# Side-chain changes in a minibinder against lipoprotein YbaY

The target was lipoprotein YbaY from Hyphomicrobiales.

Target sequence: MKATRRTLLGLMGLGLLAVSACVSEDEGGDSFTLTGVITNVVNGPVPAGTVTIRLEEQGVMDVAAKLIAETSVSSDGKANRVPFVLQVPKPELDKAVDAGFTIRVERDGRLIATNTTKQRYSGGSNIALRIEPILY

Starting binder sequence: DYYYYLGNPLLYKFYKKLKKKFKENGIKISEKTIAREVKRIGKKNAKTLSEEEIIAVLFSYLRKYLRAQ

Here is the predicted structure of the unmutated complex.
Amino acid sequence: MKATRRTLLGLMGLGLLAVSACVSEDEGGDSFTLTGVITNVVNGPVPAGTVTIRLEEQGVMDVAAKLIAETSVSSDGKANRVPFVLQVPKPELDKAVDAGFTIRVERDGRLIATNTTKQRYSGGSNIALRIEPILY
Amino acid sequence: DYYYYLGNPLLYKFYKKLKKKFKENGIKISEKTIAREVKRIGKKNAKTLSEEEIIAVLFSYLRKYLRAQ
Repeated sequence: MKATRRTLLGLMGLGLLAVSACVSEDEGGDSFTLTGVITNVVNGPVPAGTVTIRLEEQGVMDVAAKLIAETSVSSDGKANRVPFVLQVPKPELDKAVDAGFTIRVERDGRLIATNTTKQRYSGGSNIALRIEPILY
Repeated sequence: DYYYYLGNPLLYKFYKKLKKKFKENGIKISEKTIAREVKRIGKKNAKTLSEEEIIAVLFSYLRKYLRAQ
């Protein structure tokens, strides 16, 4: 079966990426993938702007929160759920005393929504986070 | 006043700025309510937000609070 070569290969394309094996190479390293959604605490869409999601060490007293991982996505102001993907370095996360999320929605250089309650990372790879619009 | 209740010069600064901001905007609110929410929200967010952002968040929250009364 000659196609197999490719297959093996392939269809190595497919199976190579064998995908789960190749993909899991990164999982065997010191990071993992966190997925989630941002929603508005009020009934309605996430405000339009740049959404920055930061996983931080927030448990060290009297210092600014230390970044563990960060990603940014755009909100068009129409979707009630804004998905995100975050690559998390496991060693940095494992060292954290109290890891938590900070979400910022910014437009025109101004913070227009954020979380005002602590959103702790308690484990898992699928996270729901909420933001509250700022009324100027 | 409320200096000892707030327990922290930074929180007292937020309180004074918010008091002034409500006065400048002609919005009646009790000083006790301002101090209580500055202590609760200001303390929780001091590690992750700038002073200007904390004032904005608190001003937004307190106006929503008044509307819900």

All structures and effects described here were predicted by computation and judged at the binding interface, not measured.

## K44Y

Lys44, in helix 2 of the starting binder, had no steady contact with the target. Changing it to tyrosine greatly improved predicted binding. Tyr44 lay against target Thr116, Thr117 and Lys118 and hydrogen-bonded to Asn115, while binder Lys47 moved a hydrogen bond from the backbone of target Gln58 to that of Val63. The ring probably offered a broad, firm surface that flexible lysine lacked. This variant became the template for further changes.

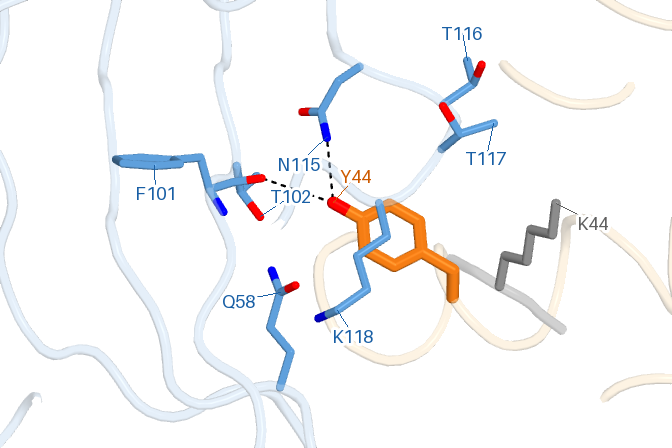
K44Y beside target Asn115 to Lys118, with the old side chain gray, the new one orange and target residues blue. The close-ups each come from a single predicted structure, whose polar contacts are dashed; the text goes by what most predictions agree on, which may be fewer bonds.

## R67I

Binder Arg67, in helix 3, only grazed target Leu135. Isoleucine in its place was predicted to be tolerated. It made no lasting contact, suggesting that little was at stake here, and the template kept arginine.

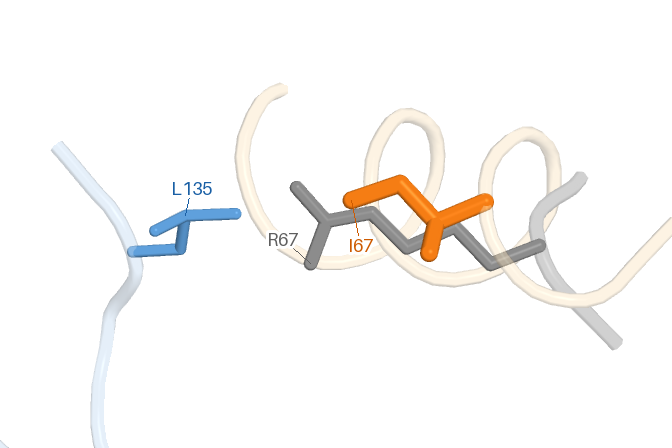
R67I shown with target Leu135.

## Y44R

Arginine replaced binder Tyr44, which contacted the target loop from Asn115 to Lys118. Predicted binding was reduced. Arg44 hydrogen-bonded to the backbone of target Thr116 but packed only against Thr117. The new bond apparently could not make up for the ring's wider coverage, so tyrosine stayed.

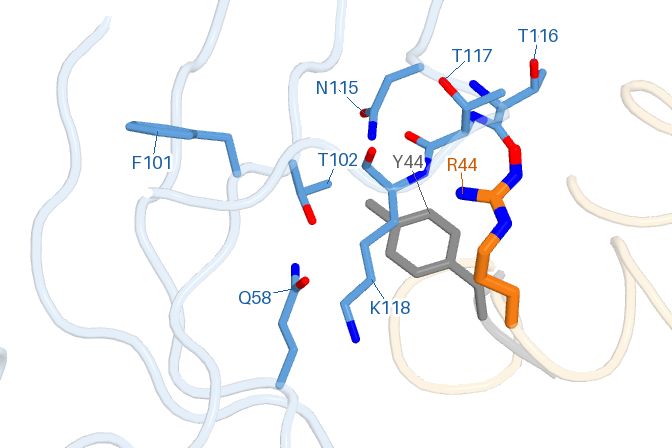
Y44R beside the target loop from Asn115 to Lys118.

## Y44F

This change removed the hydroxyl from binder Tyr44, a hydrogen-bond partner of target Asn115. It was predicted to be advantageous, and the variant became the template. Phe44 packed along target Asn115 to Lys118. Binder Asn45 shifted its hydrogen bond from the backbone of target Thr116 to that of Asn115, and binder Leu49 met target Leu111. The ring seemed to be what mattered, and it may have settled better without a polar group to accommodate.

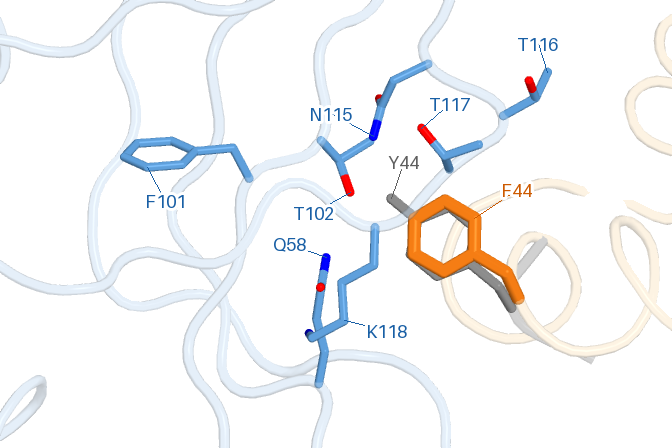
Y44F with target Asn115, Thr116, Thr117 and Lys118.

## F44N

Binder Phe44, resting on target Asn115 to Lys118, was changed to asparagine. The change was predicted to be damaging and was not kept. Asn44 merely brushed target Thr116, and the contacts of binder Asn45 and Lys47 were disturbed. A short polar side chain probably could not cover the loop.

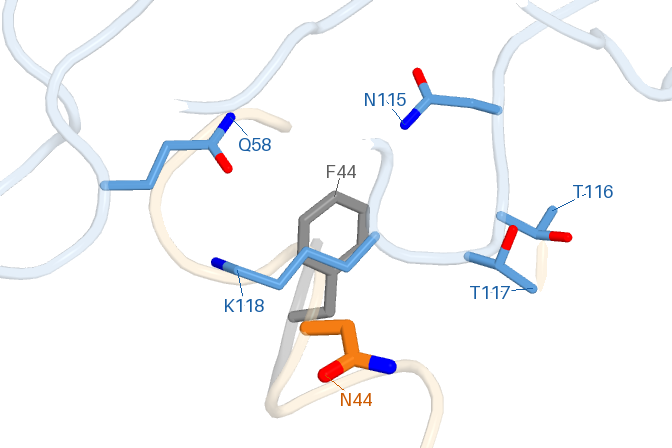
F44N near target Gln58 and Asn115 to Lys118.

## R67E

Glutamate reversed the charge of binder Arg67, at the fringe of target Leu135. Predicted binding was essentially unchanged, and the template stood. Glu67 found no steady partner, so charge appeared to matter little here.

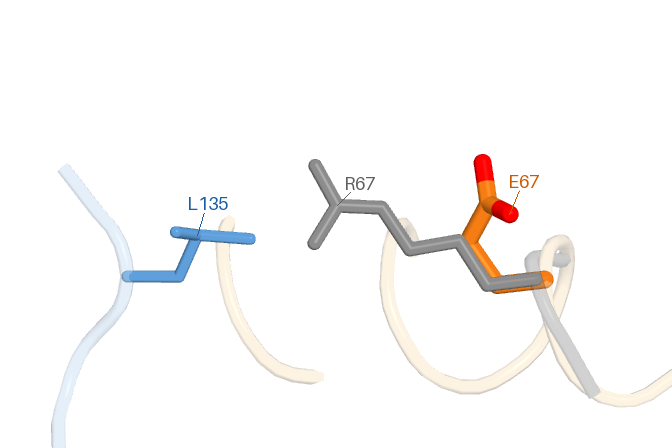
R67E shown with target Leu135.

## E53Q

Binder Glu53, in helix 3, formed a salt bridge with target Arg104 and leaned on Leu111, close to the target's like-charged Glu106. With glutamine there, predicted binding was sharply reduced. Gln53 kept the packing but lost the salt bridge. Attraction to Arg104 probably outweighed any repulsion from Glu106, and the template retained glutamate.

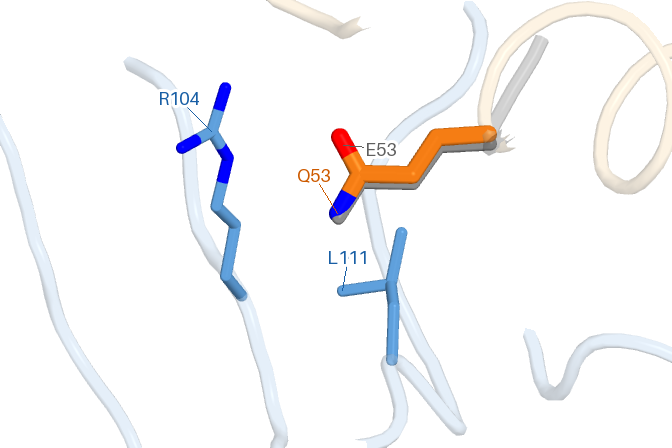
E53Q with target Arg104 and Leu111.

## R63Q

Binder Arg63, in helix 3, packed against target Leu135 and hydrogen-bonded to the backbone of Leu135 and Tyr136. A change to glutamine was predicted to be severely damaging and was dropped. Gln63 scarcely reached Leu135, probably lacking the length and the array of donors with which arginine held the end of the target chain.

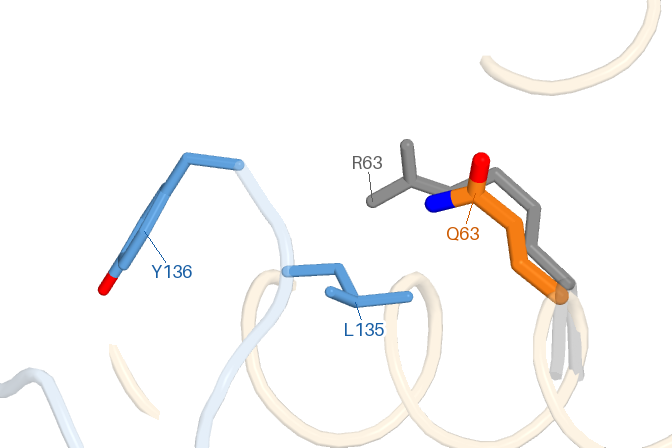
R63Q with target Leu135 and Tyr136.

## N45F

Phenylalanine replaced binder Asn45, a helix 2 residue hydrogen-bonded to the backbone of target Asn115. Predicted binding was greatly reduced, and asparagine stayed. The modelled arrangement was too uncertain to assign new contacts. A lost hydrogen bond or crowding by the ring could have been responsible, but both remained conjecture.

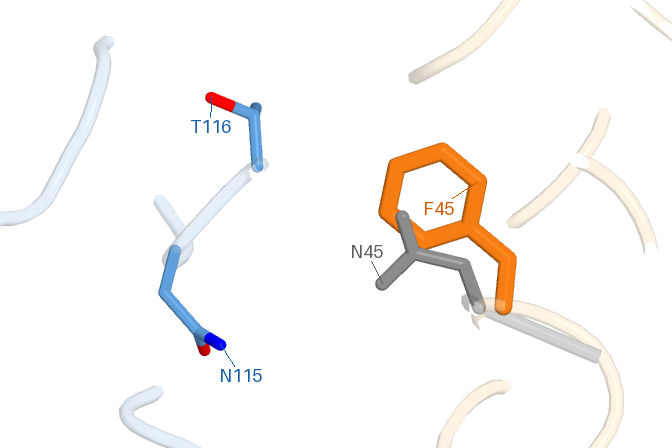
N45F shown with target Asn115 and Thr116.

## L49I

Leu49, in a binder loop and touching target Leu111, was changed to its isomer isoleucine. This left predicted binding about the same. Ile49 met the same target residue, suggesting that this hydrophobic contact accepted either branching pattern. The template kept leucine.

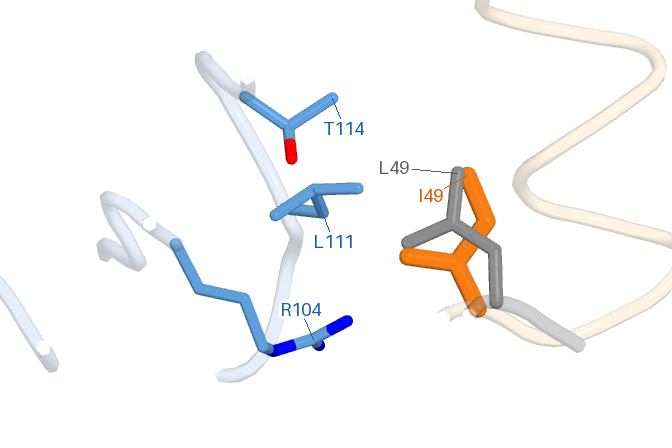
L49I among target Arg104, Leu111 and Thr114.

## K64E

Binder Lys64, in helix 3, made a salt bridge with target Glu132 and a hydrogen bond to the backbone of Pro133. Reversing its charge with glutamate was predicted to be tolerated, though the change was not adopted. Glu64 lost both interactions and only skimmed target Leu135. The contacts did not explain why this cost so little.

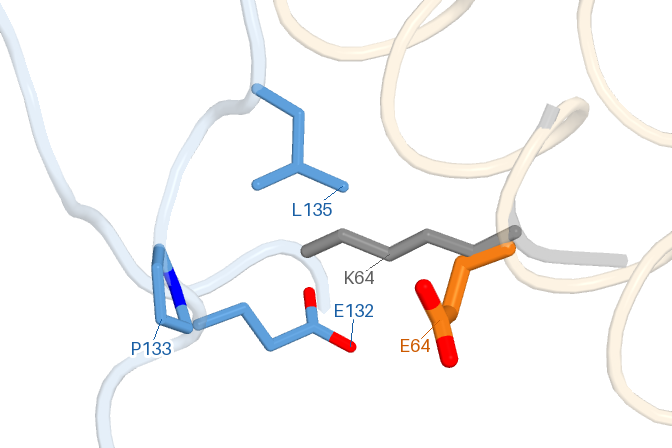
K64E with target Glu132, Pro133 and Leu135.

## R63Y

Tyrosine took the place of binder Arg63, which bonded to the backbone of target Leu135 and Tyr136. A large reduction in predicted binding followed, so arginine remained. Tyr63 made only glancing contact with Leu135, and several contacts elsewhere shifted. As with glutamine, the lost backbone hydrogen bonds were the likely cause, and bulk seemed no substitute.

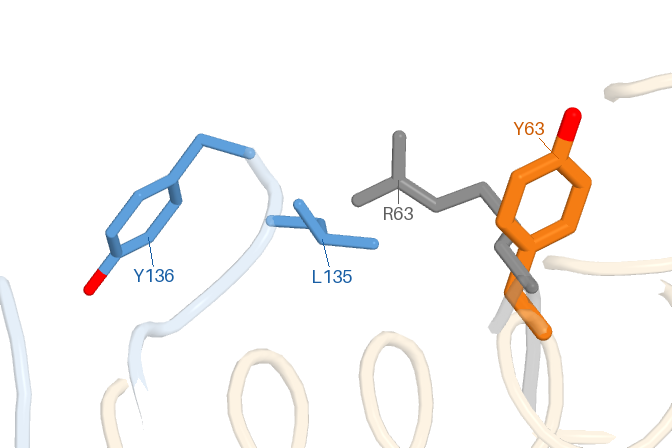
R63Y with target Leu135 and Tyr136.

## R67F

Binder Arg67, in marginal contact with target Leu135, was changed to phenylalanine. Predicted binding hardly moved, and the template was left alone. Like isoleucine and glutamate, Phe67 never steadily engaged the target, as expected of a position outside the working interface.

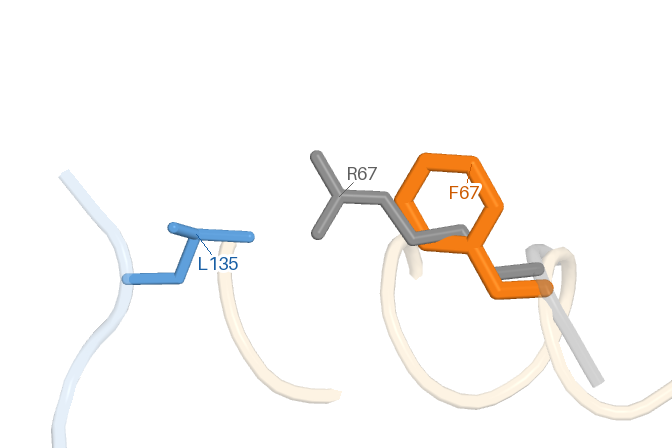
R67F shown with target Leu135.

## Y61Q

Binder Tyr61, in helix 3, made only faint contact with target Glu132. Glutamine there improved predicted binding, and this variant became the template. Gln61 hydrogen-bonded to Glu132 and packed against target Thr116. Binder Val57 also reached Thr116, and binder Asn45 returned its hydrogen bond to that residue's backbone. The slimmer amide probably fitted between the target's loop and strand better than the ring had.

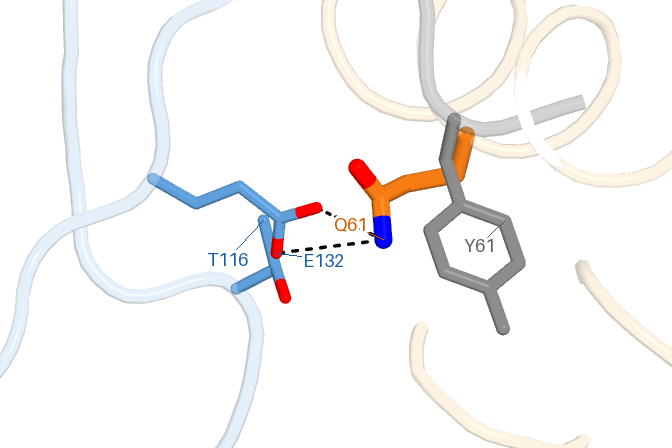
Y61Q with target Thr116 and Glu132.

## F44M

In the new template, binder Phe44 covered target Thr116, Thr117 and Lys118. Methionine at this position was predicted to be damaging and was set aside. Met44 touched the threonines but not Lys118, and binder Asn45 and Val57 lost contacts with target Thr116, although binder Arg40 gained one. Hydrophobicity without a flat ring seemed insufficient.

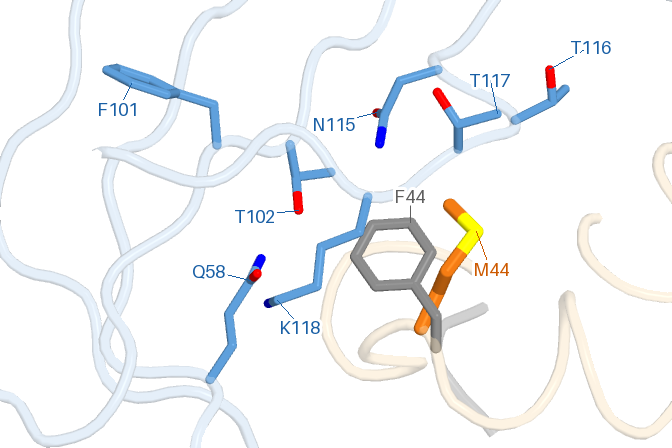
F44M beside target Asn115 to Lys118.

## I41H

Histidine replaced binder Ile41, a helix 2 residue lightly touching target Thr116 and Thr117. Predicted binding was reduced, and isoleucine was retained. His41 touched the same residues just as lightly, so its own contacts gave no explanation. The effect may have been indirect, since binder Asn45 lost its hydrogen bond to target Thr116 while binder Gln61 gained one.

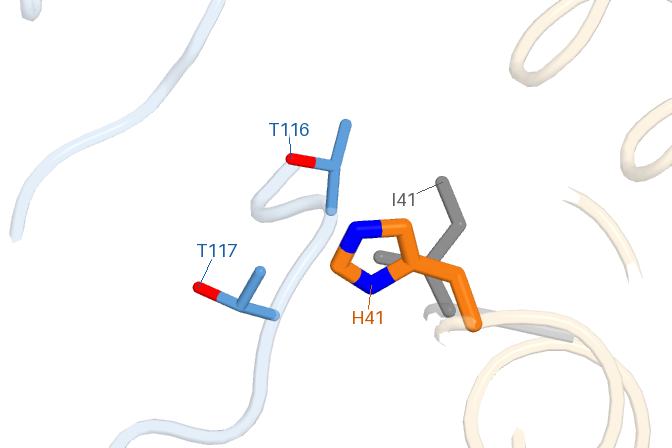
I41H near target Thr116 and Thr117.

## K47T

Binder Lys47, in helix 2, lay against target Gln58, hydrogen-bonded to the backbone of Val60 and Val63, and paired its own backbone with that of Ala65. The change to threonine was predicted to be damaging, so lysine stayed. Thr47 packed against target Val63 and Ala64 and bonded to the Ala65 backbone, but the bonds to Val60 and Val63 vanished. Threonine was probably too short to reach them, and new contacts elsewhere, including one from binder Asn8 to target Asp62, did not compensate.

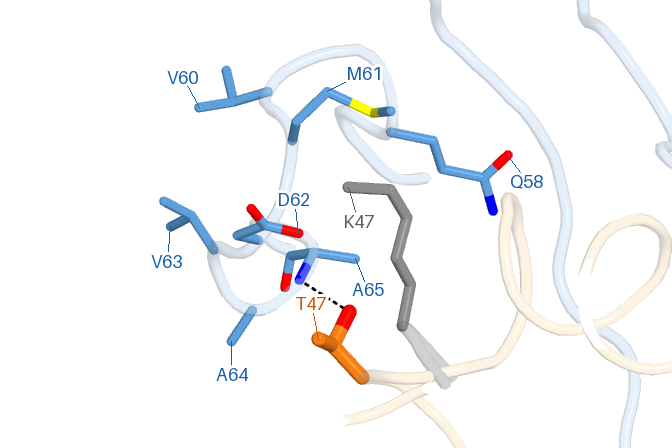
K47T with target Gln58 and Val60 to Ala65.

## F44A

Alanine removed the ring of binder Phe44 from target Thr116, Thr117 and Lys118. Predicted binding was reduced, and the template kept phenylalanine. Ala44 touched only Thr117, while binder Lys47 lost contacts with target Gln58 and Val63. Besides covering the loop, the ring may have helped to seat its neighbors.

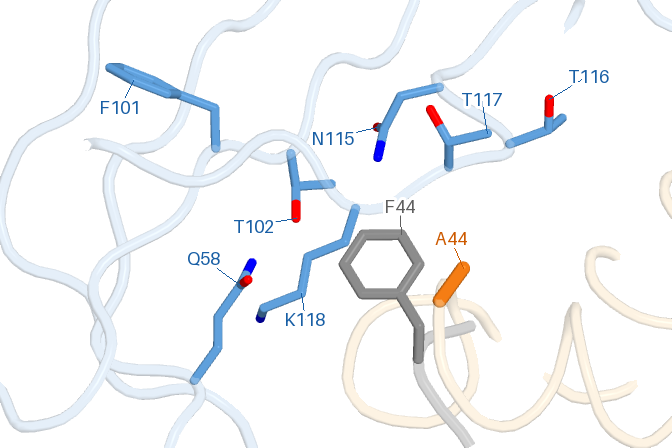
F44A near target Gln58 and Asn115 to Lys118.

## The resulting design

The best design was the Y61Q variant, which differed from the start by K44F and Y61Q. Its predicted binding was greatly improved over the start, and its interface was modelled with confidence.

Final binder sequence: DYYYYLGNPLLYKFYKKLKKKFKENGIKISEKTIAREVKRIGKFNAKTLSEEEIIAVLFSQLRKYLRAQ

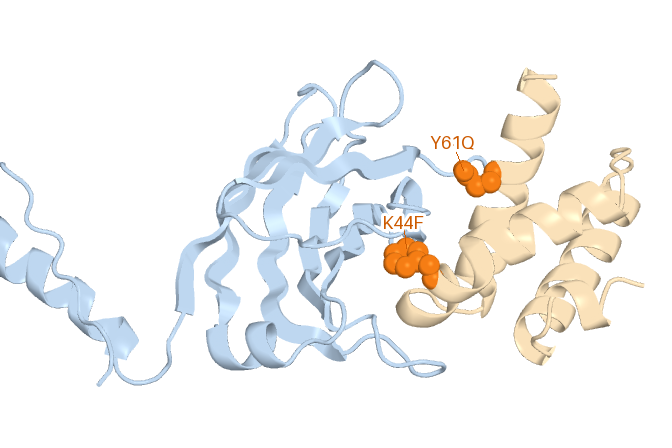
The final complex, with the target pale blue, the binder pale orange and the changed side chains, Phe44 and Gln61, as orange spheres.

## What the predictions favored

In binder helix 2, the predictions favored an aromatic ring at position 44 against target Thr116 to Lys118, with phenylalanine ahead of tyrosine. They also favored side chains able to hydrogen-bond to backbone in the target's loops: compact asparagine at 45 and long lysine at 47.

In helix 3, they favored an acid at 53 opposite target Arg104, glutamine at 61 between target Thr116 and Glu132, and arginine at 63 for the backbone of target Leu135 and Tyr136. Binder position 67 accepted varied chemistry, and loop position 49 took either leucine or isoleucine. Salt bridges differed in worth, since that of binder Lys64 appeared dispensable while that of Glu53 did not.

The binder changes most strongly disfavored were neutralizing Glu53, replacing Arg63 and putting a bulky ring at 45. The predictions also argued against small or flexible side chains at 44, a short one at 47 and histidine at 41.